# Substitutions in a nanobody directed at a heavy-metal-associated domain

The target is a heavy-metal-associated domain-containing protein from an Armatimonadota bacterium.

Target sequence: MKELTLKSEDIHCDSCASSVSKAISQVEGVSSVRVDVPSKTVHIEYDSPADEAHIVGAMDDAGFDVAPRS

Starting nanobody, numbered sequentially rather than by an antibody scheme: QVQLQESGGGLVAAGGSLRLSCAASGNDFIIRAMGWYRQAPGKERELVASIRGNGSTRYADSVKGRFTISRDNAKNTVYLAMASLKPEDTAVYYCAAEIFKLLGKGGYLRFEGDYWGQGTQVTVSS

All structures and effects on binding described here are computational predictions, not laboratory measurements.

## Round 1: L102I + D114H

Our model suggests that L102I + D114H enhances recognition of the target. Neither CDR3 position makes a stable target contact before or after, although binder R32 in CDR1 now rests against target E28. Any benefit is probably indirect and cannot be assigned to either substitution. The pair enters the baseline, the best design so far.

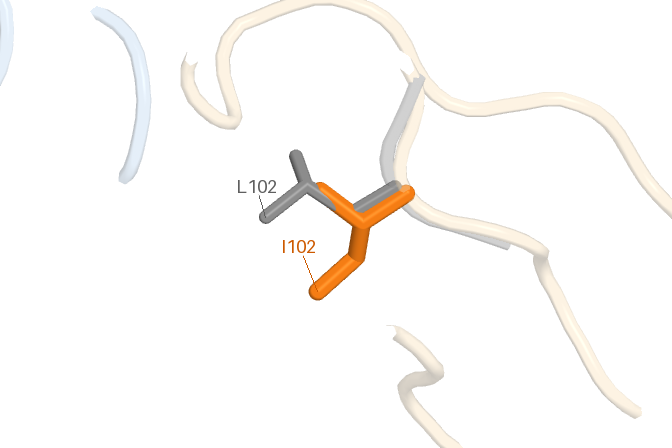
Binder substitution L102I, with the old side chain gray and the new one orange; target residues, blue in the close-ups, are too distant to appear here. Only one of the repeated predictions is pictured each time, with dashes for its possible hydrogen bonds; the text counts only contacts that most of the models share.

## Round 2: F100Y + G107M

The F100Y + G107M variant's predicted affinity falls sharply. In CDR3, F100 lies against target S25, V30 and S31; tyrosine gives up S31 and hydrogen-bonds to the backbone of S25 and V30. M107 keeps the glycine's backbone bond to target V35 and adds contact with D14, A17 and V37. CDR1, however, loses hydrogen bonds from I31 to target Q26 and from R32 to the target backbone at S25 and V27, which may outweigh these additions.

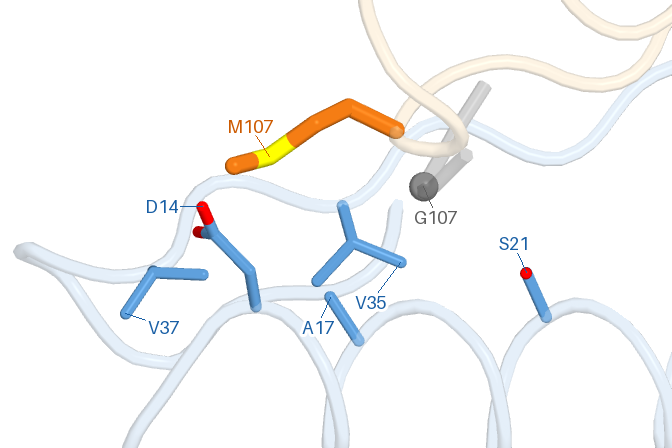
Binder substitution G107M beside target D14, A17, V35 and V37.

## Round 3: I30N + F100Y

Relative to the baseline, I30N + F100Y is expected to make a much poorer binder. In CDR1, asparagine only grazes target K22, against which isoleucine rested. Y100 again bonds to the target backbone at S25 and V30, and binder R32 again loses its bonds to S25 and V27. The repetition suggests that the added hydroxyl competes with R32 for this stretch of backbone, although F100Y is never tested alone.

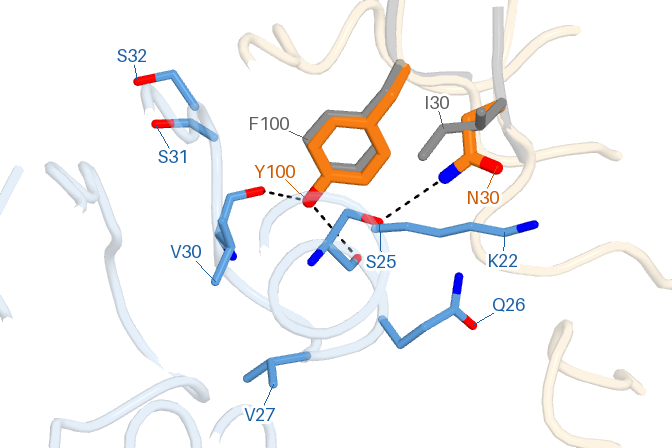
Binder substitutions I30N + F100Y with target K22, S25, V30 and S31.

## Round 4: R32F + L109S

R32F + L109S is classified as strongly affinity-reducing in the prediction, and the variant cannot be placed reliably on the target. In the baseline, binder R32 hydrogen-bonds to the target backbone at S25, V27 and V30, which a phenyl ring cannot do. L109 in CDR3 covers target S21 and pairs with the backbone of V33; serine could keep the pairing but offers little nonpolar surface. Either change could be responsible.

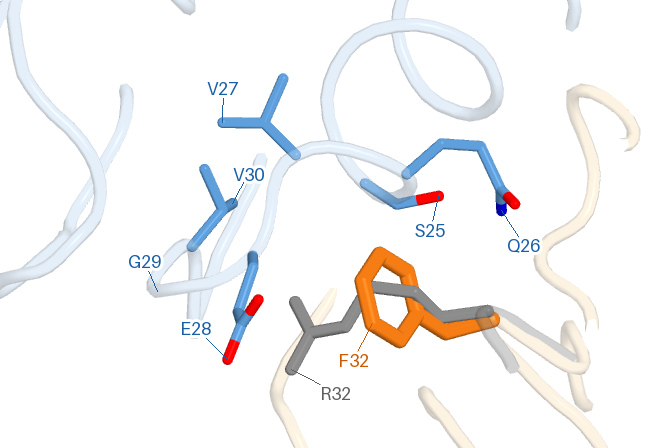
Binder substitution R32F, superimposed on the baseline pose, near target S25, V27 and V30.

## Round 5: F100V + G106Y

Our model suggests that F100V + G106Y severely hinders recognition, leaving no dependable structure of the complex. Valine probably cannot span the surface that binder F100 covers at target S25, V30 and S31. Tyrosine adds bulk in CDR3 where G106 bonds through its backbone to target S21. The two effects cannot be separated.

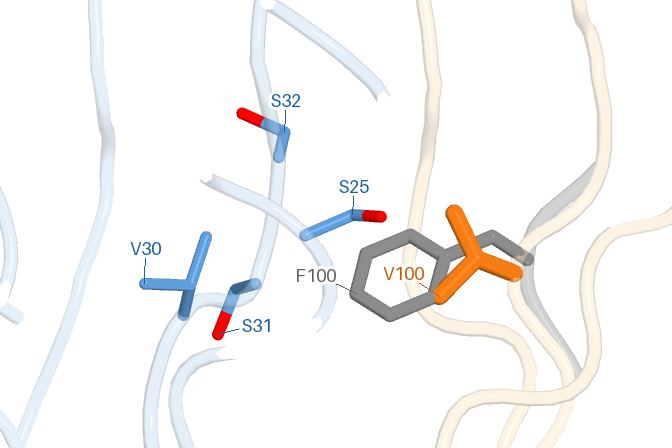
Binder substitution F100V beside target S25, V30 and S31.

## Round 6: G107Y

The G107Y variant's predicted affinity is essentially maintained. The tyrosine preserves the backbone bond to target V35, lies against D14, A17 and V37, and hydrogen-bonds to D14. There appears to be room for a ring here, but the added contacts bring no clear gain, and the baseline keeps glycine.

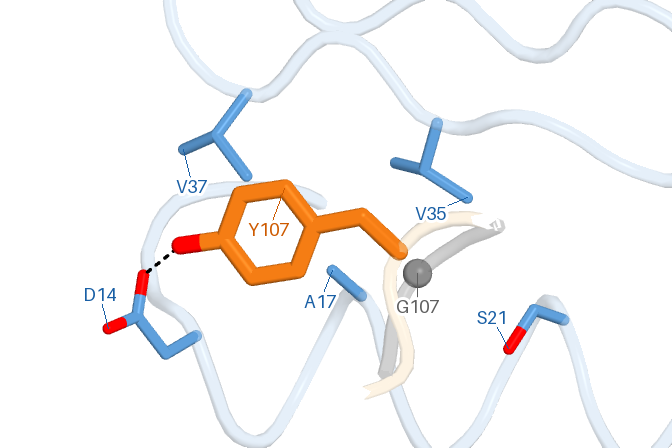
Binder substitution G107Y with target D14, A17, V35 and V37.

## Round 7: I30N + G107Y

Relative to the baseline, I30N + G107Y gives a roughly equivalent predicted binder and is not retained. Y107 sits much as before, N30 largely withdraws from target K22, and binder G106 loses its bond to target S21. Both lost contacts seem dispensable in this setting, which points further to F100Y as the liability in round 3.

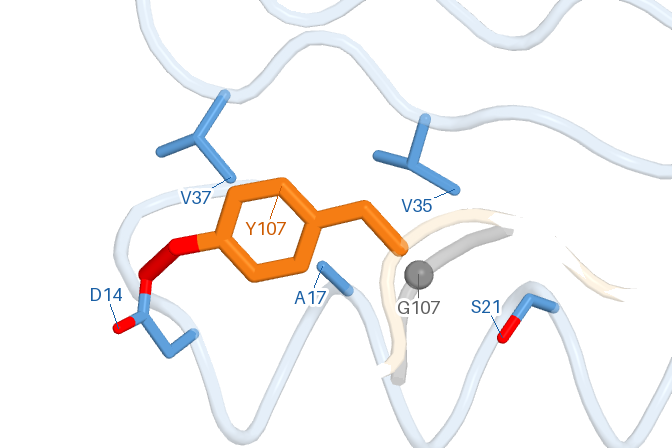
Binder substitution G107Y near target D14, A17, S21, V35 and V37.

## Round 8: F100L

The computed classification of F100L is strongly affinity-reducing. Leucine still touches target S25 but no longer V30 or S31. The losses extend to CDR1, where I30 leaves target K22, I31 loses its bond to Q26, and R32 no longer rests against E28. Hydrophobicity alone thus seems insufficient; the flat phenyl ring may also help to seat the neighboring loop.

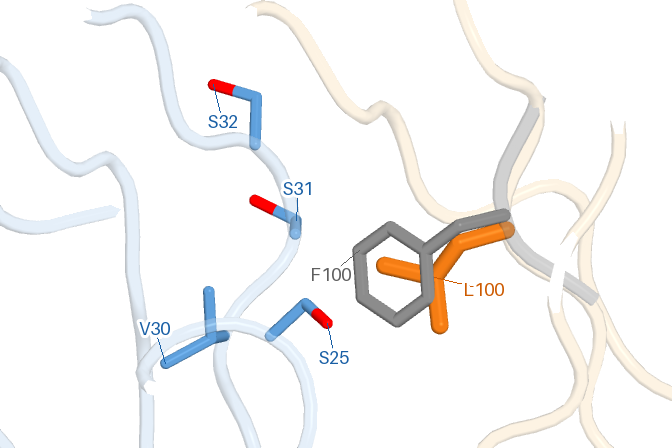
Binder substitution F100L with target S25, V30 and S31.

## Round 9: I31H

Our model suggests that I31H greatly hinders recognition, and no reliable binding mode emerges. Binder I31 bonds to target Q26 through its backbone, which histidine could also do, so the contact does not explain the result. The branched aliphatic side chain may support the shape of CDR1.

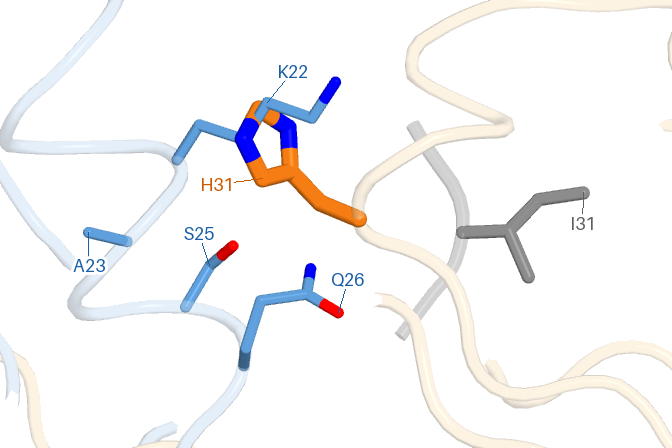
Binder substitution I31H, superimposed on the baseline pose, near target K22, S25 and Q26.

## Round 10: R58D

The R58D variant's predicted affinity increases. Neither arginine nor aspartate at this CDR2 position makes a lasting target contact, so the contacts offer no explanation. The charge reversal may act through longer-range electrostatics or loop conformation. R58D joins L102I + D114H in the baseline.

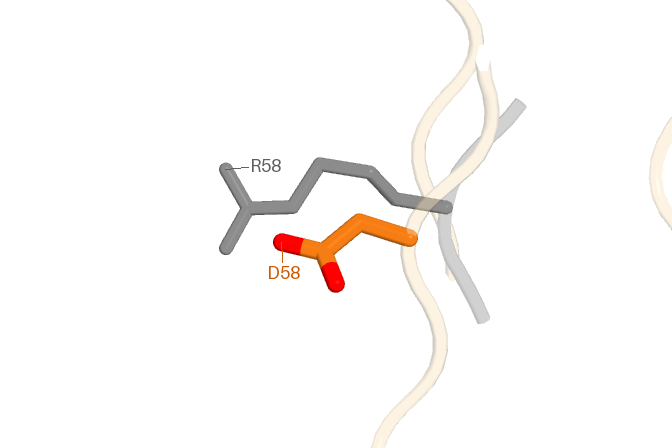
Binder substitution R58D, with no target residue close enough to be drawn.

## Round 11: E98Q + R110A

Relative to the baseline, E98Q + R110A yields a far poorer predicted binder. Both lie in CDR3. Glutamine removes the negative charge that E98 holds near target E28, in principle a relief, while position 110 only brushes target S31 before and S31 and S32 after. Yet the nanobody shifts, and G106 and G107 lose their bonds to target S21 and V35. One or both charged residues may help to organize CDR3.

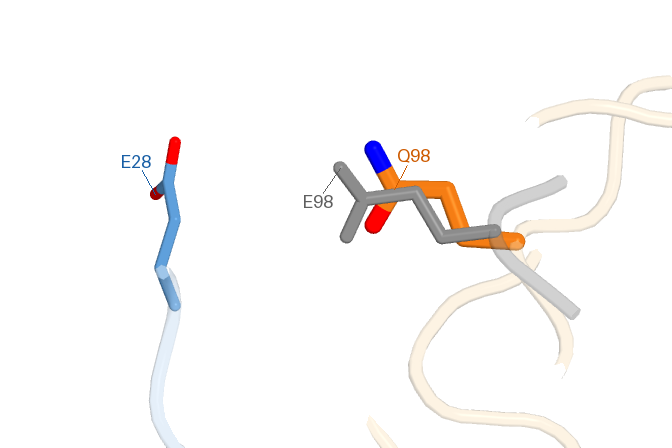
Binder substitution E98Q near target E28.

## Round 12: I31Y

I31Y is predicted to be strongly affinity-reducing, with the binder's placement left uncertain. Like histidine, tyrosine puts a ring with a polar group where isoleucine's backbone bonds to target Q26. Together the two results suggest that this CDR1 position accommodates such rings poorly.

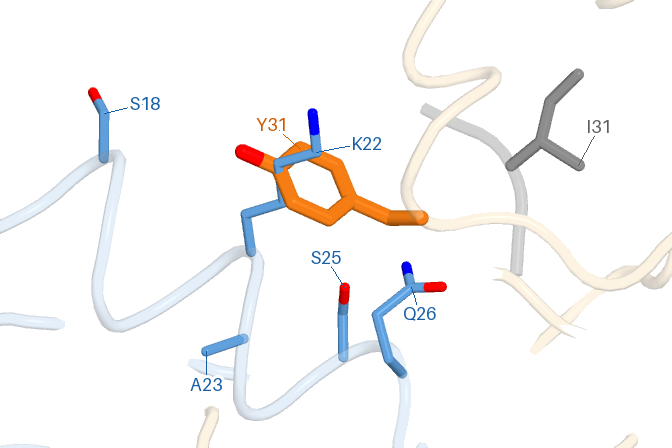
Binder substitution I31Y, superimposed on the baseline pose, near target K22, S25 and Q26.

## Round 13: G53F

Our model suggests that G53F hinders recognition. Glycine at this CDR2 position scarcely reaches target Q26, whereas phenylalanine lies against K22 and Q26. The ring may be a poor match for these polar helix residues, or the loop may need glycine's flexibility.

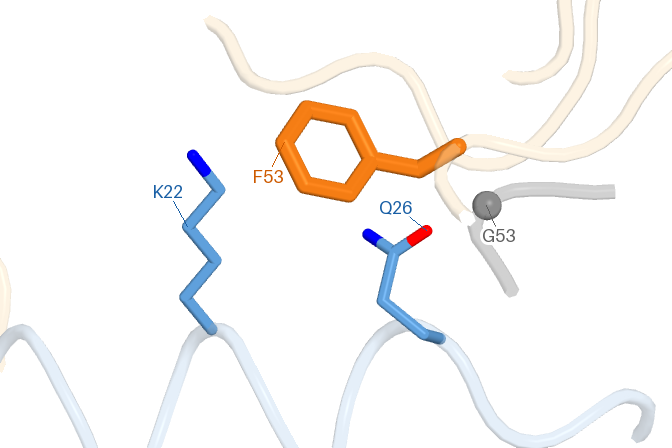
Binder substitution G53F beside target K22 and Q26.

## Round 14: G107H

The G107H variant's predicted affinity drops steeply, and the complex is no longer modelled with confidence. Binder G107 pairs with the backbone of target V35. Bulk is an unlikely explanation, because the larger tyrosine preserves that pairing, and the contacts do not reveal why histidine differs.

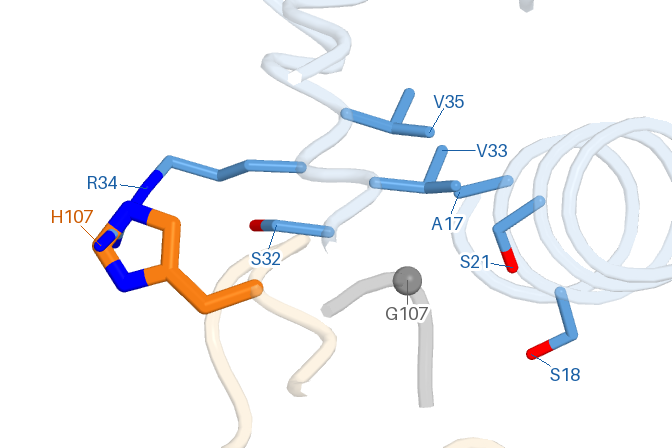
Binder substitution G107H, superimposed on the baseline pose, near target A17, S21, R34 and V35.

## Round 15: F100S + G106Y

Relative to the baseline, F100S + G106Y makes a much poorer predicted binder, with no trustworthy placement. Serine removes the ring lying against target S25 and S31, and tyrosine again replaces the glycine bonded to target S21. Since F100L alone is very damaging, losing the ring could suffice, and the effect of G106Y remains unresolved.

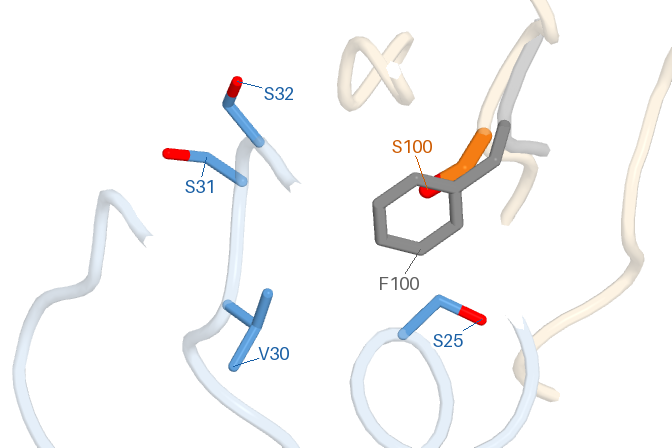
Binder substitution F100S, superimposed on the baseline pose, near target S25, V30 and S31.

## Round 16: R32Q

The prediction classifies R32Q as strongly affinity-reducing. Glutamine keeps the hydrogen bonds to the target backbone at S25 and V27, but loses the bond to V30, the contact with Q26 and the salt bridge that arginine forms with E28 in this baseline. Binder I31 also loses its bond to Q26, and a new contact between binder R52 and target E28 does not compensate. Arginine's reach and positive charge both appear suited to this acidic loop.

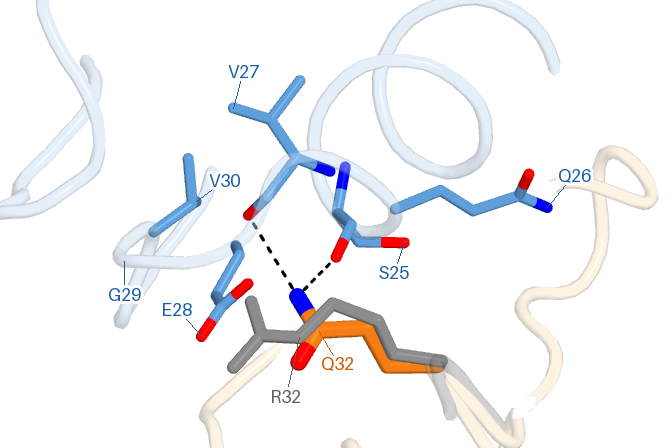
Binder substitution R32Q with target S25, Q26, V27, E28 and V30.

## Round 17: G106P

Our model suggests that G106P has little effect on recognition. Proline, which lacks a backbone NH, gives up the glycine's hydrogen bond to target S21 and touches D14 instead. As in round 7, that bond seems replaceable. The baseline is unchanged.

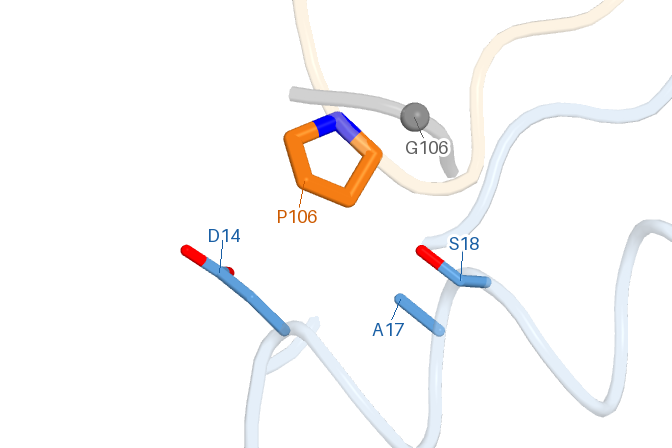
Binder substitution G106P near target D14, A17 and S18.

## R58D + L102I + D114H and the preferences of the target

The best design carries R58D + L102I + D114H and is predicted to bind far better than the starting nanobody, through a confidently modelled interface.

Final sequence: QVQLQESGGGLVAAGGSLRLSCAASGNDFIIRAMGWYRQAPGKERELVASIRGNGSTDYADSVKGRFTISRDNAKNTVYLAMASLKPEDTAVYYCAAEIFKILGKGGYLRFEGHYWGQGTQVTVSS

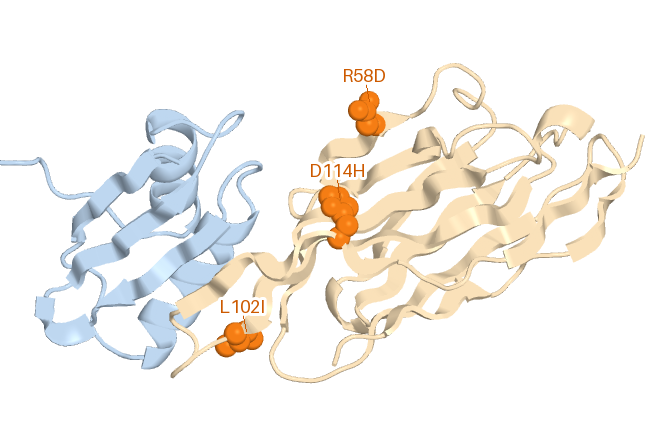
The final complex, with the target pale blue, the binder pale orange and the side chains that differ from the start as orange spheres.

The predictions favor a binder that meets the target's helix, the following loop and the adjacent strand together. Binder position 32 calls for arginine, which bonds to the target backbone at S25, V27 and V30 and pairs with E28. Position 100 favors phenylalanine against target S25 and S31, and position 31 favors isoleucine over histidine or tyrosine. Binder G107, L109 and F111 pair their backbones with target V35, V33 and S31, while Y108 engages R34; this arrangement appears worth preserving, although Y108 and F111 are untested.

The predictions tolerate proline at binder position 106, tyrosine at 107 and, alongside that tyrosine, asparagine at 30. They disfavor a smaller or hydroxyl-bearing side chain at 100, loss of the arginine at 32, phenylalanine at 53, histidine at 107, and neutralizing E98 and R110 together. Added contacts do not by themselves improve predicted binding: the gains come from substitutions outside the direct interface that leave its central residues intact.